# Design review: a minibinder against UPF0235 protein E3J93_05875

The target is UPF0235 protein E3J93_05875, from Chloroflexota.

Target sequence: MNTGMVIEKIKIWVQVHPNARRNEVQGEKDGIWQLKIAAPPVRGRANQELINFLSDVLQVSKSNLAIEKGLSRRRKLIDIRGLAQEQVKARFNDIIRQQL

Starting binder: SKQERKIQTELAILVTDALNGRAVDAEIKLENGILKIIVSPEPESEVKIEYTEEGLEEFGDFIKSLVKDYLKKNYPDVDIDVQVEVKLEAQ

In silico complex, binder last:
Amino acid sequence: MNTGMVIEKIKIWVQVHPNARRNEVQGEKDGIWQLKIAAPPVRGRANQELINFLSDVLQVSKSNLAIEKGLSRRRKLIDIRGLAQEQVKARFNDIIRQQL
Amino acid sequence: SKQERKIQTELAILVTDALNGRAVDAEIKLENGILKIIVSPEPESEVKIEYTEEGLEEFGDFIKSLVKDYLKKNYPDVDIDVQVEVKLEAQ
Repeated sequence: MNTGMVIEKIKIWVQVHPNARRNEVQGEKDGIWQLKIAAPPVRGRANQELINFLSDVLQVSKSNLAIEKGLSRRRKLIDIRGLAQEQVKARFNDIIRQQL
Repeated sequence: SKQERKIQTELAILVTDALNGRAVDAEIKLENGILKIIVSPEPESEVKIEYTEEGLEEFGDFIKSLVKDYLKKNYPDVDIDVQVEVKLEAQ
């Protein structure tokens, strides 16, 4: 049986706001998730903290996440395995509610 | 594969560090043993550097060398074809 061989593969756009006091999900604007990242935008630190944050919020291992576009930009395309789009939205919305 | 996504994330961090302060952005994708990197001017950069095609190609060659050295050191048994392209228009 190949029941575990088909894994959801999705991509999301995020906008990173670095130098934040804490990691936060701010919401979705025009199909782009707005994220505050508690790291400076230097030497790949914001990118590493972004992956750490997404792993924690989405409850997926870091090996299921990758940055595909925007390595130097605040707007980034993130590859995600193991979640459907609706699951990502639900988990982001749960975090938003917890932050209020 | 899980290994390729791990390598891609490591290379994304490595390449981002090399791009720091140069008003350049990159895209990166590792799939089926082929690593594709596209280097282009960073839009809306506070650092105002105007790249010629030749200058960006030289930077692309630097990125290719940096990535190949990293892979040789950290993943010598993984066969990865490194392809770096430069584009003058921001992506």

All structures and binding changes described here are computational predictions, not experimental observations.

## The first helix and adjoining loop

Round 1 mutates binder Arg5 to Met. Early in the first helix, the arginine hydrogen-bonds to target Asn64 and the Ser63 backbone, but lies against the similarly charged Arg81. The predicted effect on binding is strongly favorable, and this variant becomes the baseline. Met5 rests against target Asn64, Leu65, Ala66, Asp79 and Arg81, while binder Gln8 gains a hydrogen bond to target Asp79. A flexible, neutral side chain probably fits this patch without the charge repulsion.

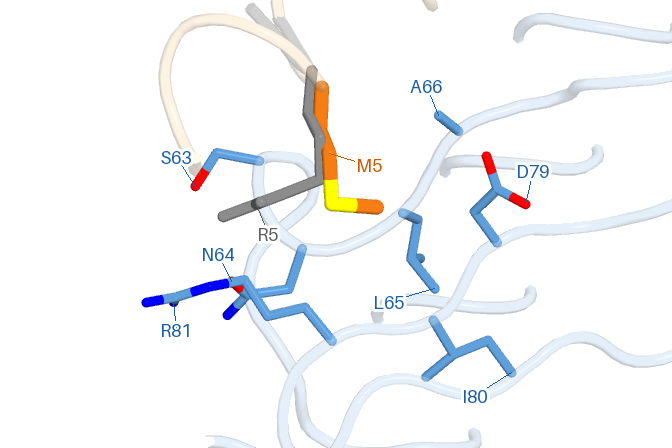
Arg5 to Met near target Asn64, Ala66 and Arg81, with the old side chain gray, the new one orange and target residues blue. Here and below, any dashes link polar atoms that lie close in one sampled model; the text goes by what most predictions agree on, which may be fewer bonds.

Round 2 mutates Lys2 to Ser and Lys6 to Thr. Lys2 sits against target Arg81, and Lys6 grazes target Ser63. The variant's modelled grip is tighter than before, so both mutations carry forward. Ser2 meets target Ser63, while Thr6 remains peripheral. Less positive charge near Arg81 may help, though neither mutation is tested alone.

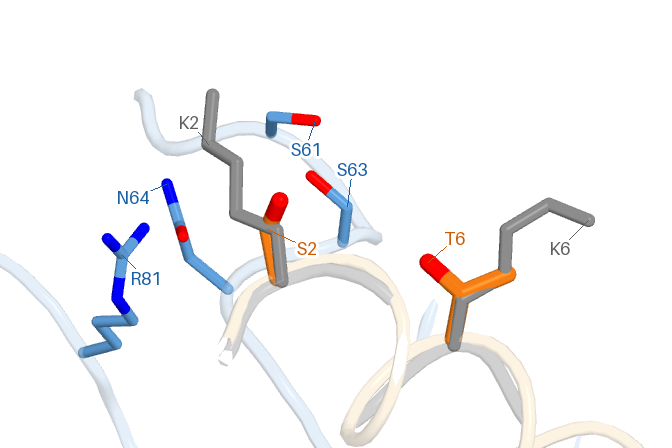
Lys2 to Ser and Lys6 to Thr near target Ser63 and Arg81.

Round 3 changes Asn20, a loop residue skimming target Val42, to Glu. By the model's reckoning, the variant binds about as well as the baseline, which stays in place. Glu20 leans on target Val42 and hydrogen-bonds to the Arg43 backbone, perhaps only repaying the cost of drawing a charged group out of water.

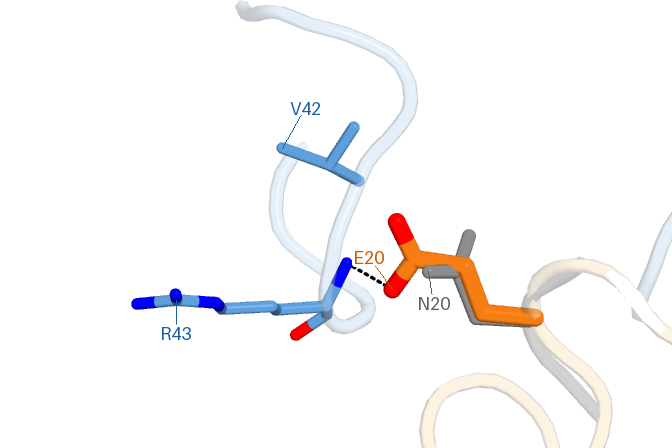
Asn20 to Glu beside target Val42 and Arg43.

Round 4 mutates Thr16 to Lys. The helical threonine fits against target Gly44 and hydrogen-bonds to Asn47 and the Leu71 backbone. The prediction is strongly unfavorable, and the mutation is dropped. The variant cannot be placed reliably on the target, so its contacts are unknown. Lysine is probably too long for a site that suits a short hydroxyl-bearing residue.

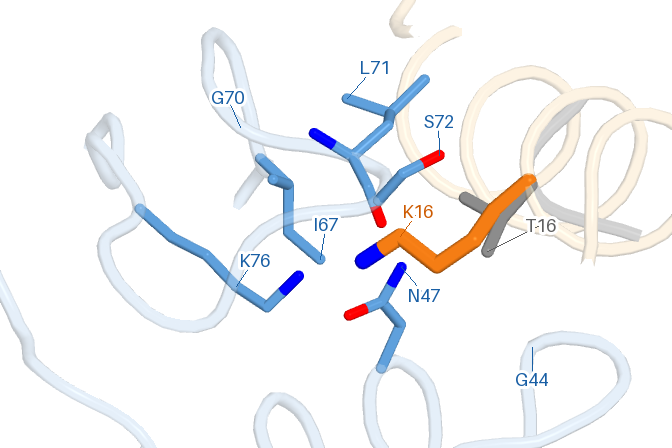
Thr16 to Lys, overlaid on the baseline pose, near target Gly44, Asn47 and Leu71.

Round 5 mutates Gln8 to His. From the helix, the glutamine touches target Ala66 and hydrogen-bonds to Asp79 and the Ile67 backbone. The computed grip is far looser, so Gln8 stays. Histidine keeps the Ala66 and Ile67 contacts but loses Asp79, and binder Ala12 and Thr16 lose contacts with target Leu71. The rigid ring apparently cannot bridge both hydrogen-bond partners and may shift the helix.

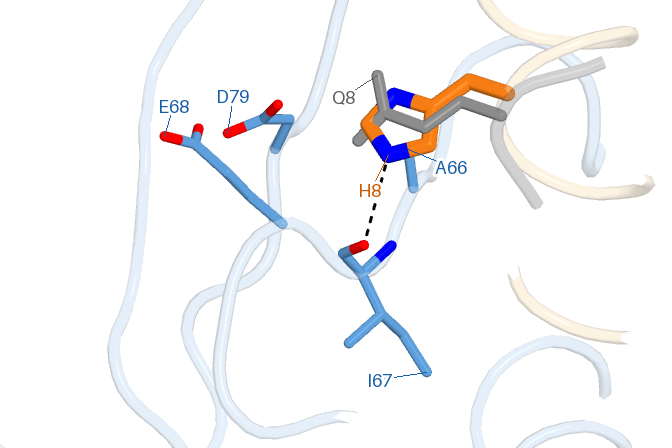
Gln8 to His beside target Ala66, Ile67 and Asp79.

Round 6 combines Met5 to Glu with Leu19 to Tyr. Met5 covers the target patch around Ala66 and Asp79, while Leu19, late in the helix, brushes target Leu71 and Ser72. The model rates this a far weaker binder than the baseline, and neither mutation is kept. No dependable bound arrangement emerges. Glutamate could repel Asp79, or tyrosine could crowd the target loop.

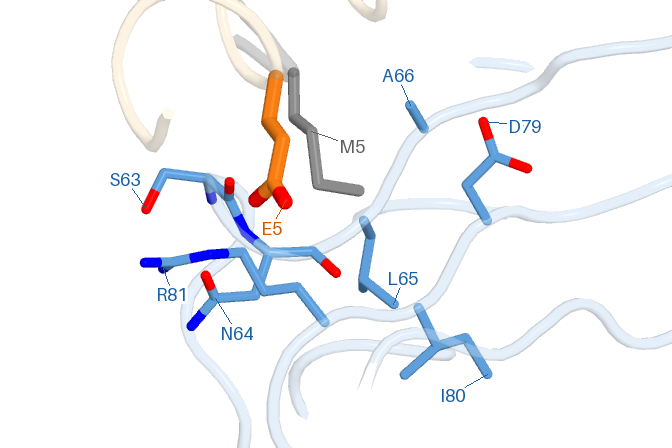
Met5 to Glu, overlaid on the baseline pose, near target Ala66, Asp79 and Arg81.

## The paired strands and flanking contacts

Round 7 mutates Val15 to Gly and Lys29 to Phe. Helical Val15 touches target Leu71. Lys29, on the binder's first strand, forms salt bridges with target Glu68 and Asp79, close to target Lys11. The expected effect on binding is unfavorable, and the baseline holds. Gly15 makes no lasting contact, and Phe29 lies against target Lys9 and Glu68 without the salt bridges. Lost charge pairing or a glycine-loosened helix may outweigh gains elsewhere, including a salt bridge from binder Glu31 to target Lys9.

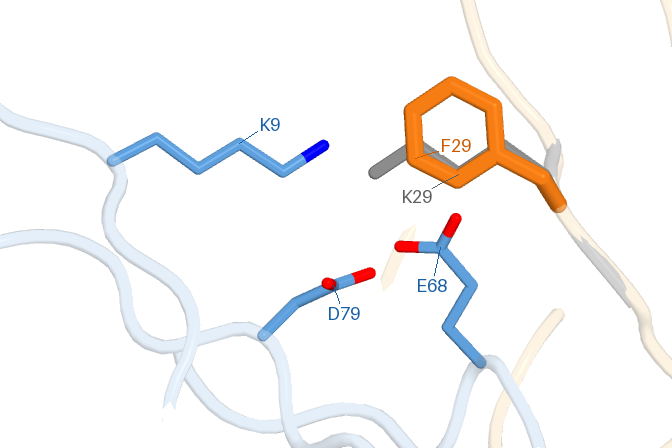
Lys29 to Phe near target Lys9, Glu68 and Asp79.

Round 8 changes binder Glu42, a loop residue only just reaching target Ser72 and Arg73, to Ala. The predicted grip is essentially no tighter or looser, and the mutation is not retained. Ala42 has no stable target contact, suggesting that the glutamate contributes little.

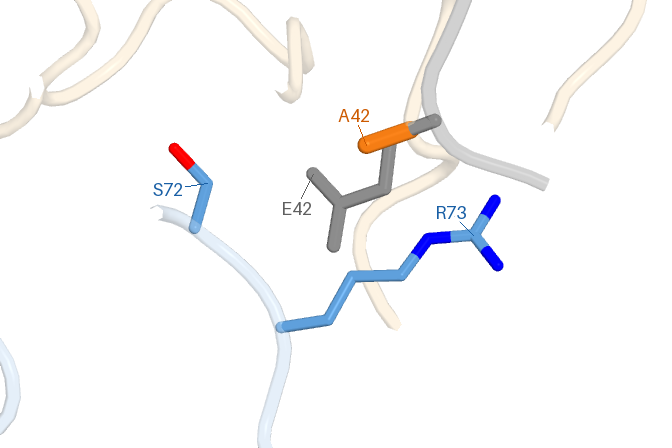
Glu42 to Ala beside target Ser72 and Arg73.

Round 9 mutates Leu19 to Val and the binder's terminal Gln91 to Ser. Leu19 lightly contacts target Leu71 and Ser72, as Gln91 does target Arg73. By the model's estimate, the variant binds more weakly than the baseline and is set aside. Val19 grazes only Ser72, while the Ser91 backbone hydrogen-bonds to Arg73. These contacts do not explain the decline, though valine generally suits helices less well than leucine.

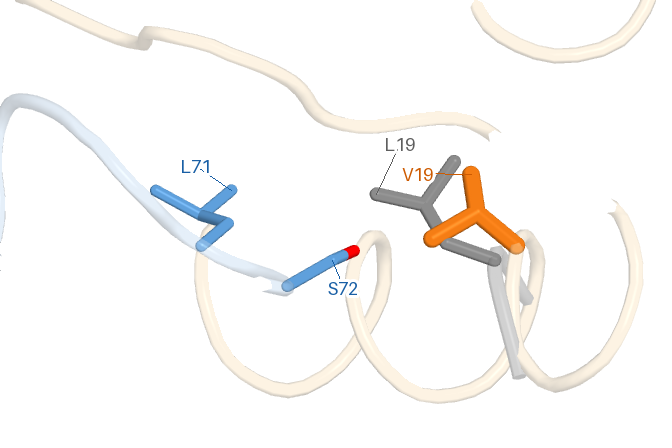
Leu19 to Val beside target Leu71 and Ser72.

Round 10 pairs Glu27 to Ser with Glu42 to Asn. Glu27 lies on the strand against target Lys69, and Glu42 skims target Ser72 and Arg73. The computed effect is favorable, and both enter the baseline. Ser27 keeps its contact, and Asn42 hydrogen-bonds to the Ser72 backbone. Binder Glu44 gains a salt bridge with target Arg73 and a hydrogen bond to the Arg74 backbone. A better-seated binder loop is a plausible cause, but the credit belongs to the pair.

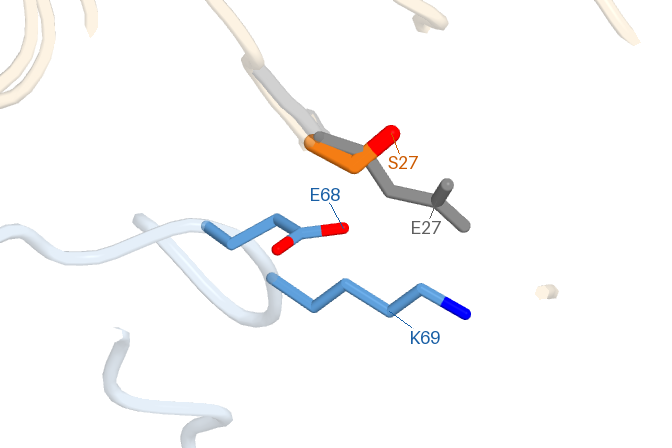
Glu27 to Ser beside target Glu68 and Lys69.

Round 11 mutates Ile13 to Val and Ala26 to Gly. Helical Ile13 meets target Gln48, while strand residue Ala26 pairs backbone to backbone with target Gly70 and Leu71. The modelled grip is looser, and both mutations are dropped. Gly26 preserves the pairing, but Val13 makes only glancing contacts and binder Ala12 loses touch with Leu71. Thinner packing or a more flexible strand could be responsible.

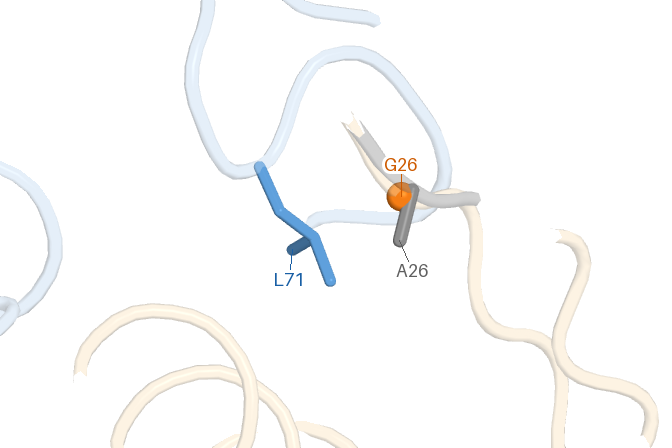
Ala26 to Gly beside target Leu71.

Round 12 mutates Ser2 to Tyr and Lys29 to Asn. Ser2 touches target Ser63, and Lys29 pairs with the charges of target Glu68 and Asp79. The model judges this a weaker binder than the baseline, which stands. Tyr2 still meets Ser63 and Asn29 meets Glu68, but the lysine's salt bridges vanish. As in round 7, binder Glu31 pairs with target Lys9. The repeated decline suggests that Lys29's charge matters, although neither round isolates it.

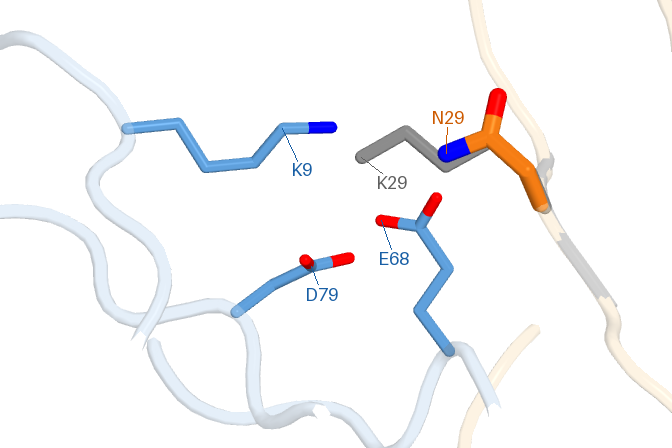
Lys29 to Asn near target Lys9, Glu68 and Asp79.

## Around target Arg43, Asn47 and Leu71

Round 13 combines Asn20 to Glu with Val24 to Leu. Asn20 now has no persistent target contact, while Val24, on the strand, hydrogen-bonds through its backbone to target Ser72. The predicted effect is favorable, and both carry forward. Glu20 again engages target Val42 and the Arg43 backbone, Leu24 keeps the backbone bond, and binder Asp17 loses a salt bridge with Arg43. Glu20 alone makes little difference in round 3, so Leu24 or the changed background may matter; the contacts do not settle it.

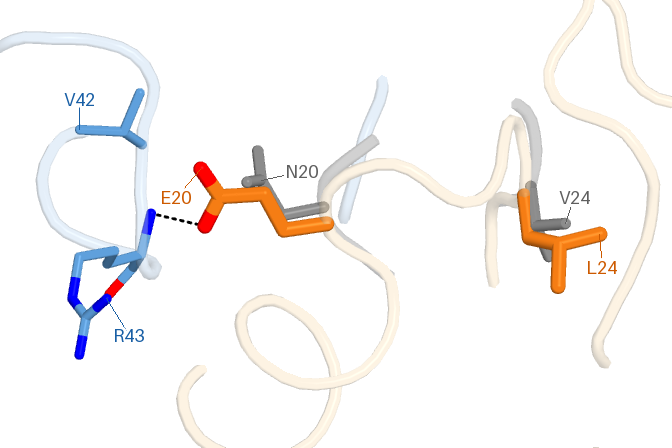
Asn20 to Glu and Val24 to Leu, with target Val42 and Arg43.

Round 14 mutates Thr16 to Ser and Asp17 to Glu. Thr16 touches target Gly44 and bonds to Asn47 and the Leu71 backbone, while Asp17 rests against target Arg43. The expected grip is about the same, leaving the baseline unchanged. Ser16 retains the Asn47 hydrogen bond and touches Leu71, and Glu17 still meets Arg43. Preserving the hydroxyl and the acid appears sufficient.

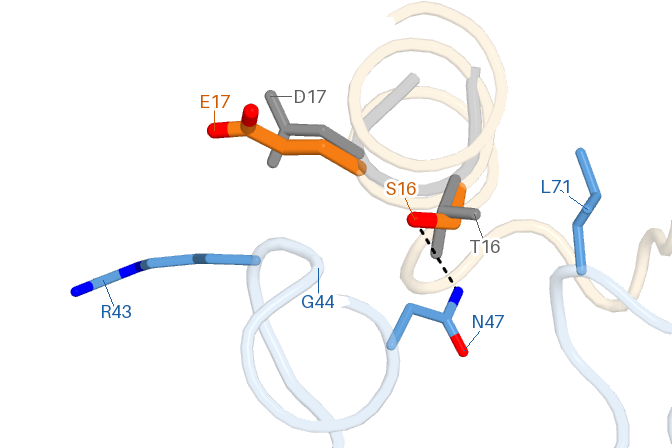
Thr16 to Ser and Asp17 to Glu near target Arg43, Asn47 and Leu71.

Round 15 mutates Ala12 to Ile and Ile28 to Arg. Both original residues touch target Leu71, from helix and strand respectively, and Ile28 pairs with the target Glu68 backbone. By the model's reckoning, the variant is a far weaker binder, and it is discarded. Ile12 adds contacts with target Ala66 and Ile67, and Arg28 bonds to the Ile67 backbone, but binder Met5 loses target Leu65 and Ala66. Extra bulk may displace the helix, and burying arginine's charge may also be costly.

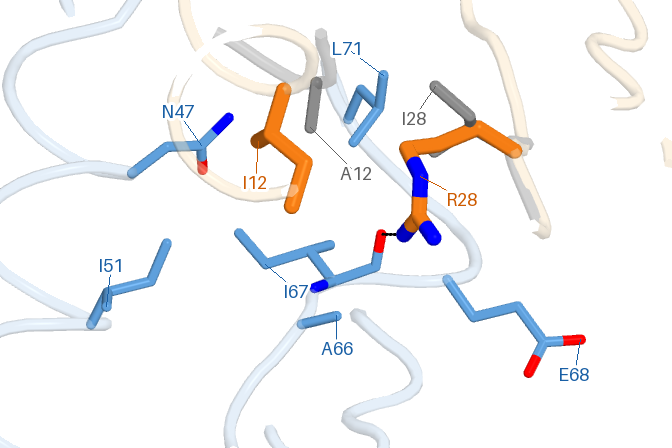
Ala12 to Ile and Ile28 to Arg near target Ile67, Glu68 and Leu71.

Round 16 changes helical Thr9, which hydrogen-bonds to the target Leu65 backbone, to Phe. The prediction shows no appreciable effect, so Thr9 stays. The ring reaches target Asn47, Gln48, Ile51, Ala66 and Ile67, and this broader packing probably offsets the lost hydrogen bond.

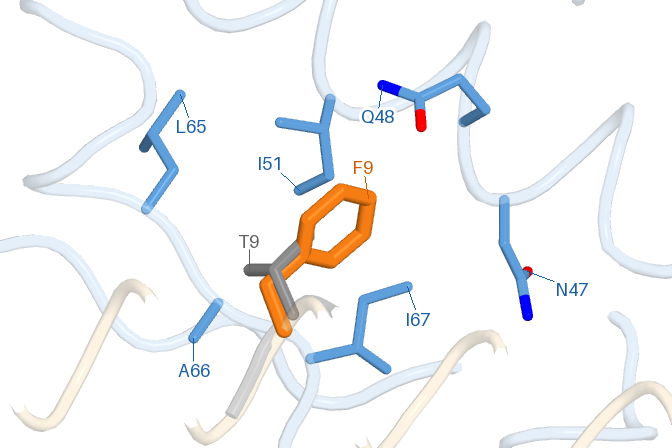
Thr9 to Phe near target Gln48, Ile51, Leu65 and Ile67.

Round 17 mutates Ala12 to Trp and Leu24 to His. Ala12 sits against target Leu71, and the Leu24 backbone bonds to target Ser72. The computed grip is far looser, and neither mutation is kept. His24 retains the bond and Trp12 reaches target Asn47, Ile51, Ile67 and Leu71, but binder Ile13 and Thr16 lose their packing against target Gln48 and Gly44. As in round 15, bulk at position 12 may lever the helix away, though the accompanying mutation could contribute.

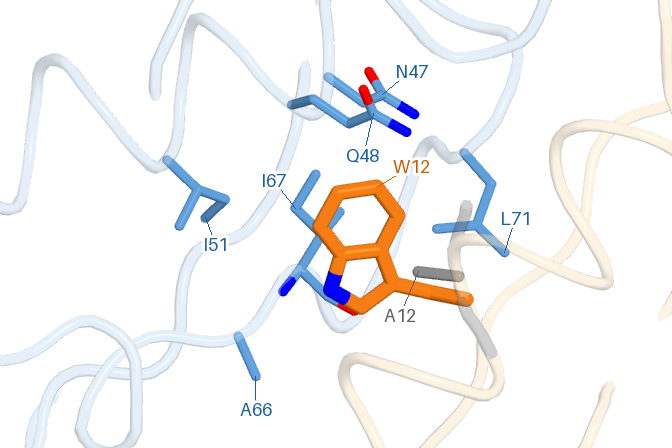
Ala12 to Trp near target Asn47, Ile51, Ile67 and Leu71.

## The whole interface

The best design is the round 13 variant, predicted to bind far more strongly than the start. It carries Lys2 to Ser, Arg5 to Met, Lys6 to Thr, Asn20 to Glu, Val24 to Leu, Glu27 to Ser and Glu42 to Asn.

Final binder: SSQEMTIQTELAILVTDALEGRALDASIKLENGILKIIVSPNPESEVKIEYTEEGLEEFGDFIKSLVKDYLKKNYPDVDIDVQVEVKLEAQ

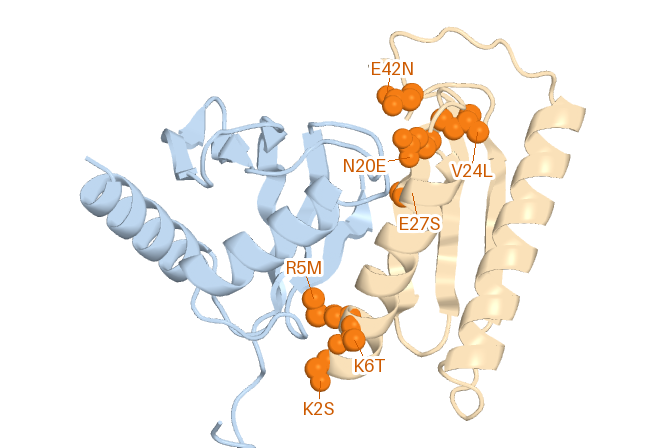
The final complex, with the target pale blue, the binder pale orange and side chains that differ from the start as orange spheres.

The predictions favor a binder strand, positions 24 to 28, that hydrogen-bonds along target Glu68 to Ser72, beside a closely fitted helix. On that helix they favor neutral Met5 near target Asp79 and Arg81, Gln8 bridging target Ile67 and Asp79, and a short hydroxyl side chain at position 16 for target Asn47. Binder position 9 accepts either Thr or Phe.

Paired mutations suggest, less firmly, keeping binder position 12 small, positions 13, 15 and 28 hydrophobic, and position 29 positive. The favored design also sets its Glu20 by target Arg43, and its Asn42 and Glu44 along target Ser72 to Arg74. The predictions argue against charge at binder position 5, lysine at 16, bulk at 12 and probably glycine in the contacting helix or strand. Extra contacts appear to offer little when they unseat existing ones.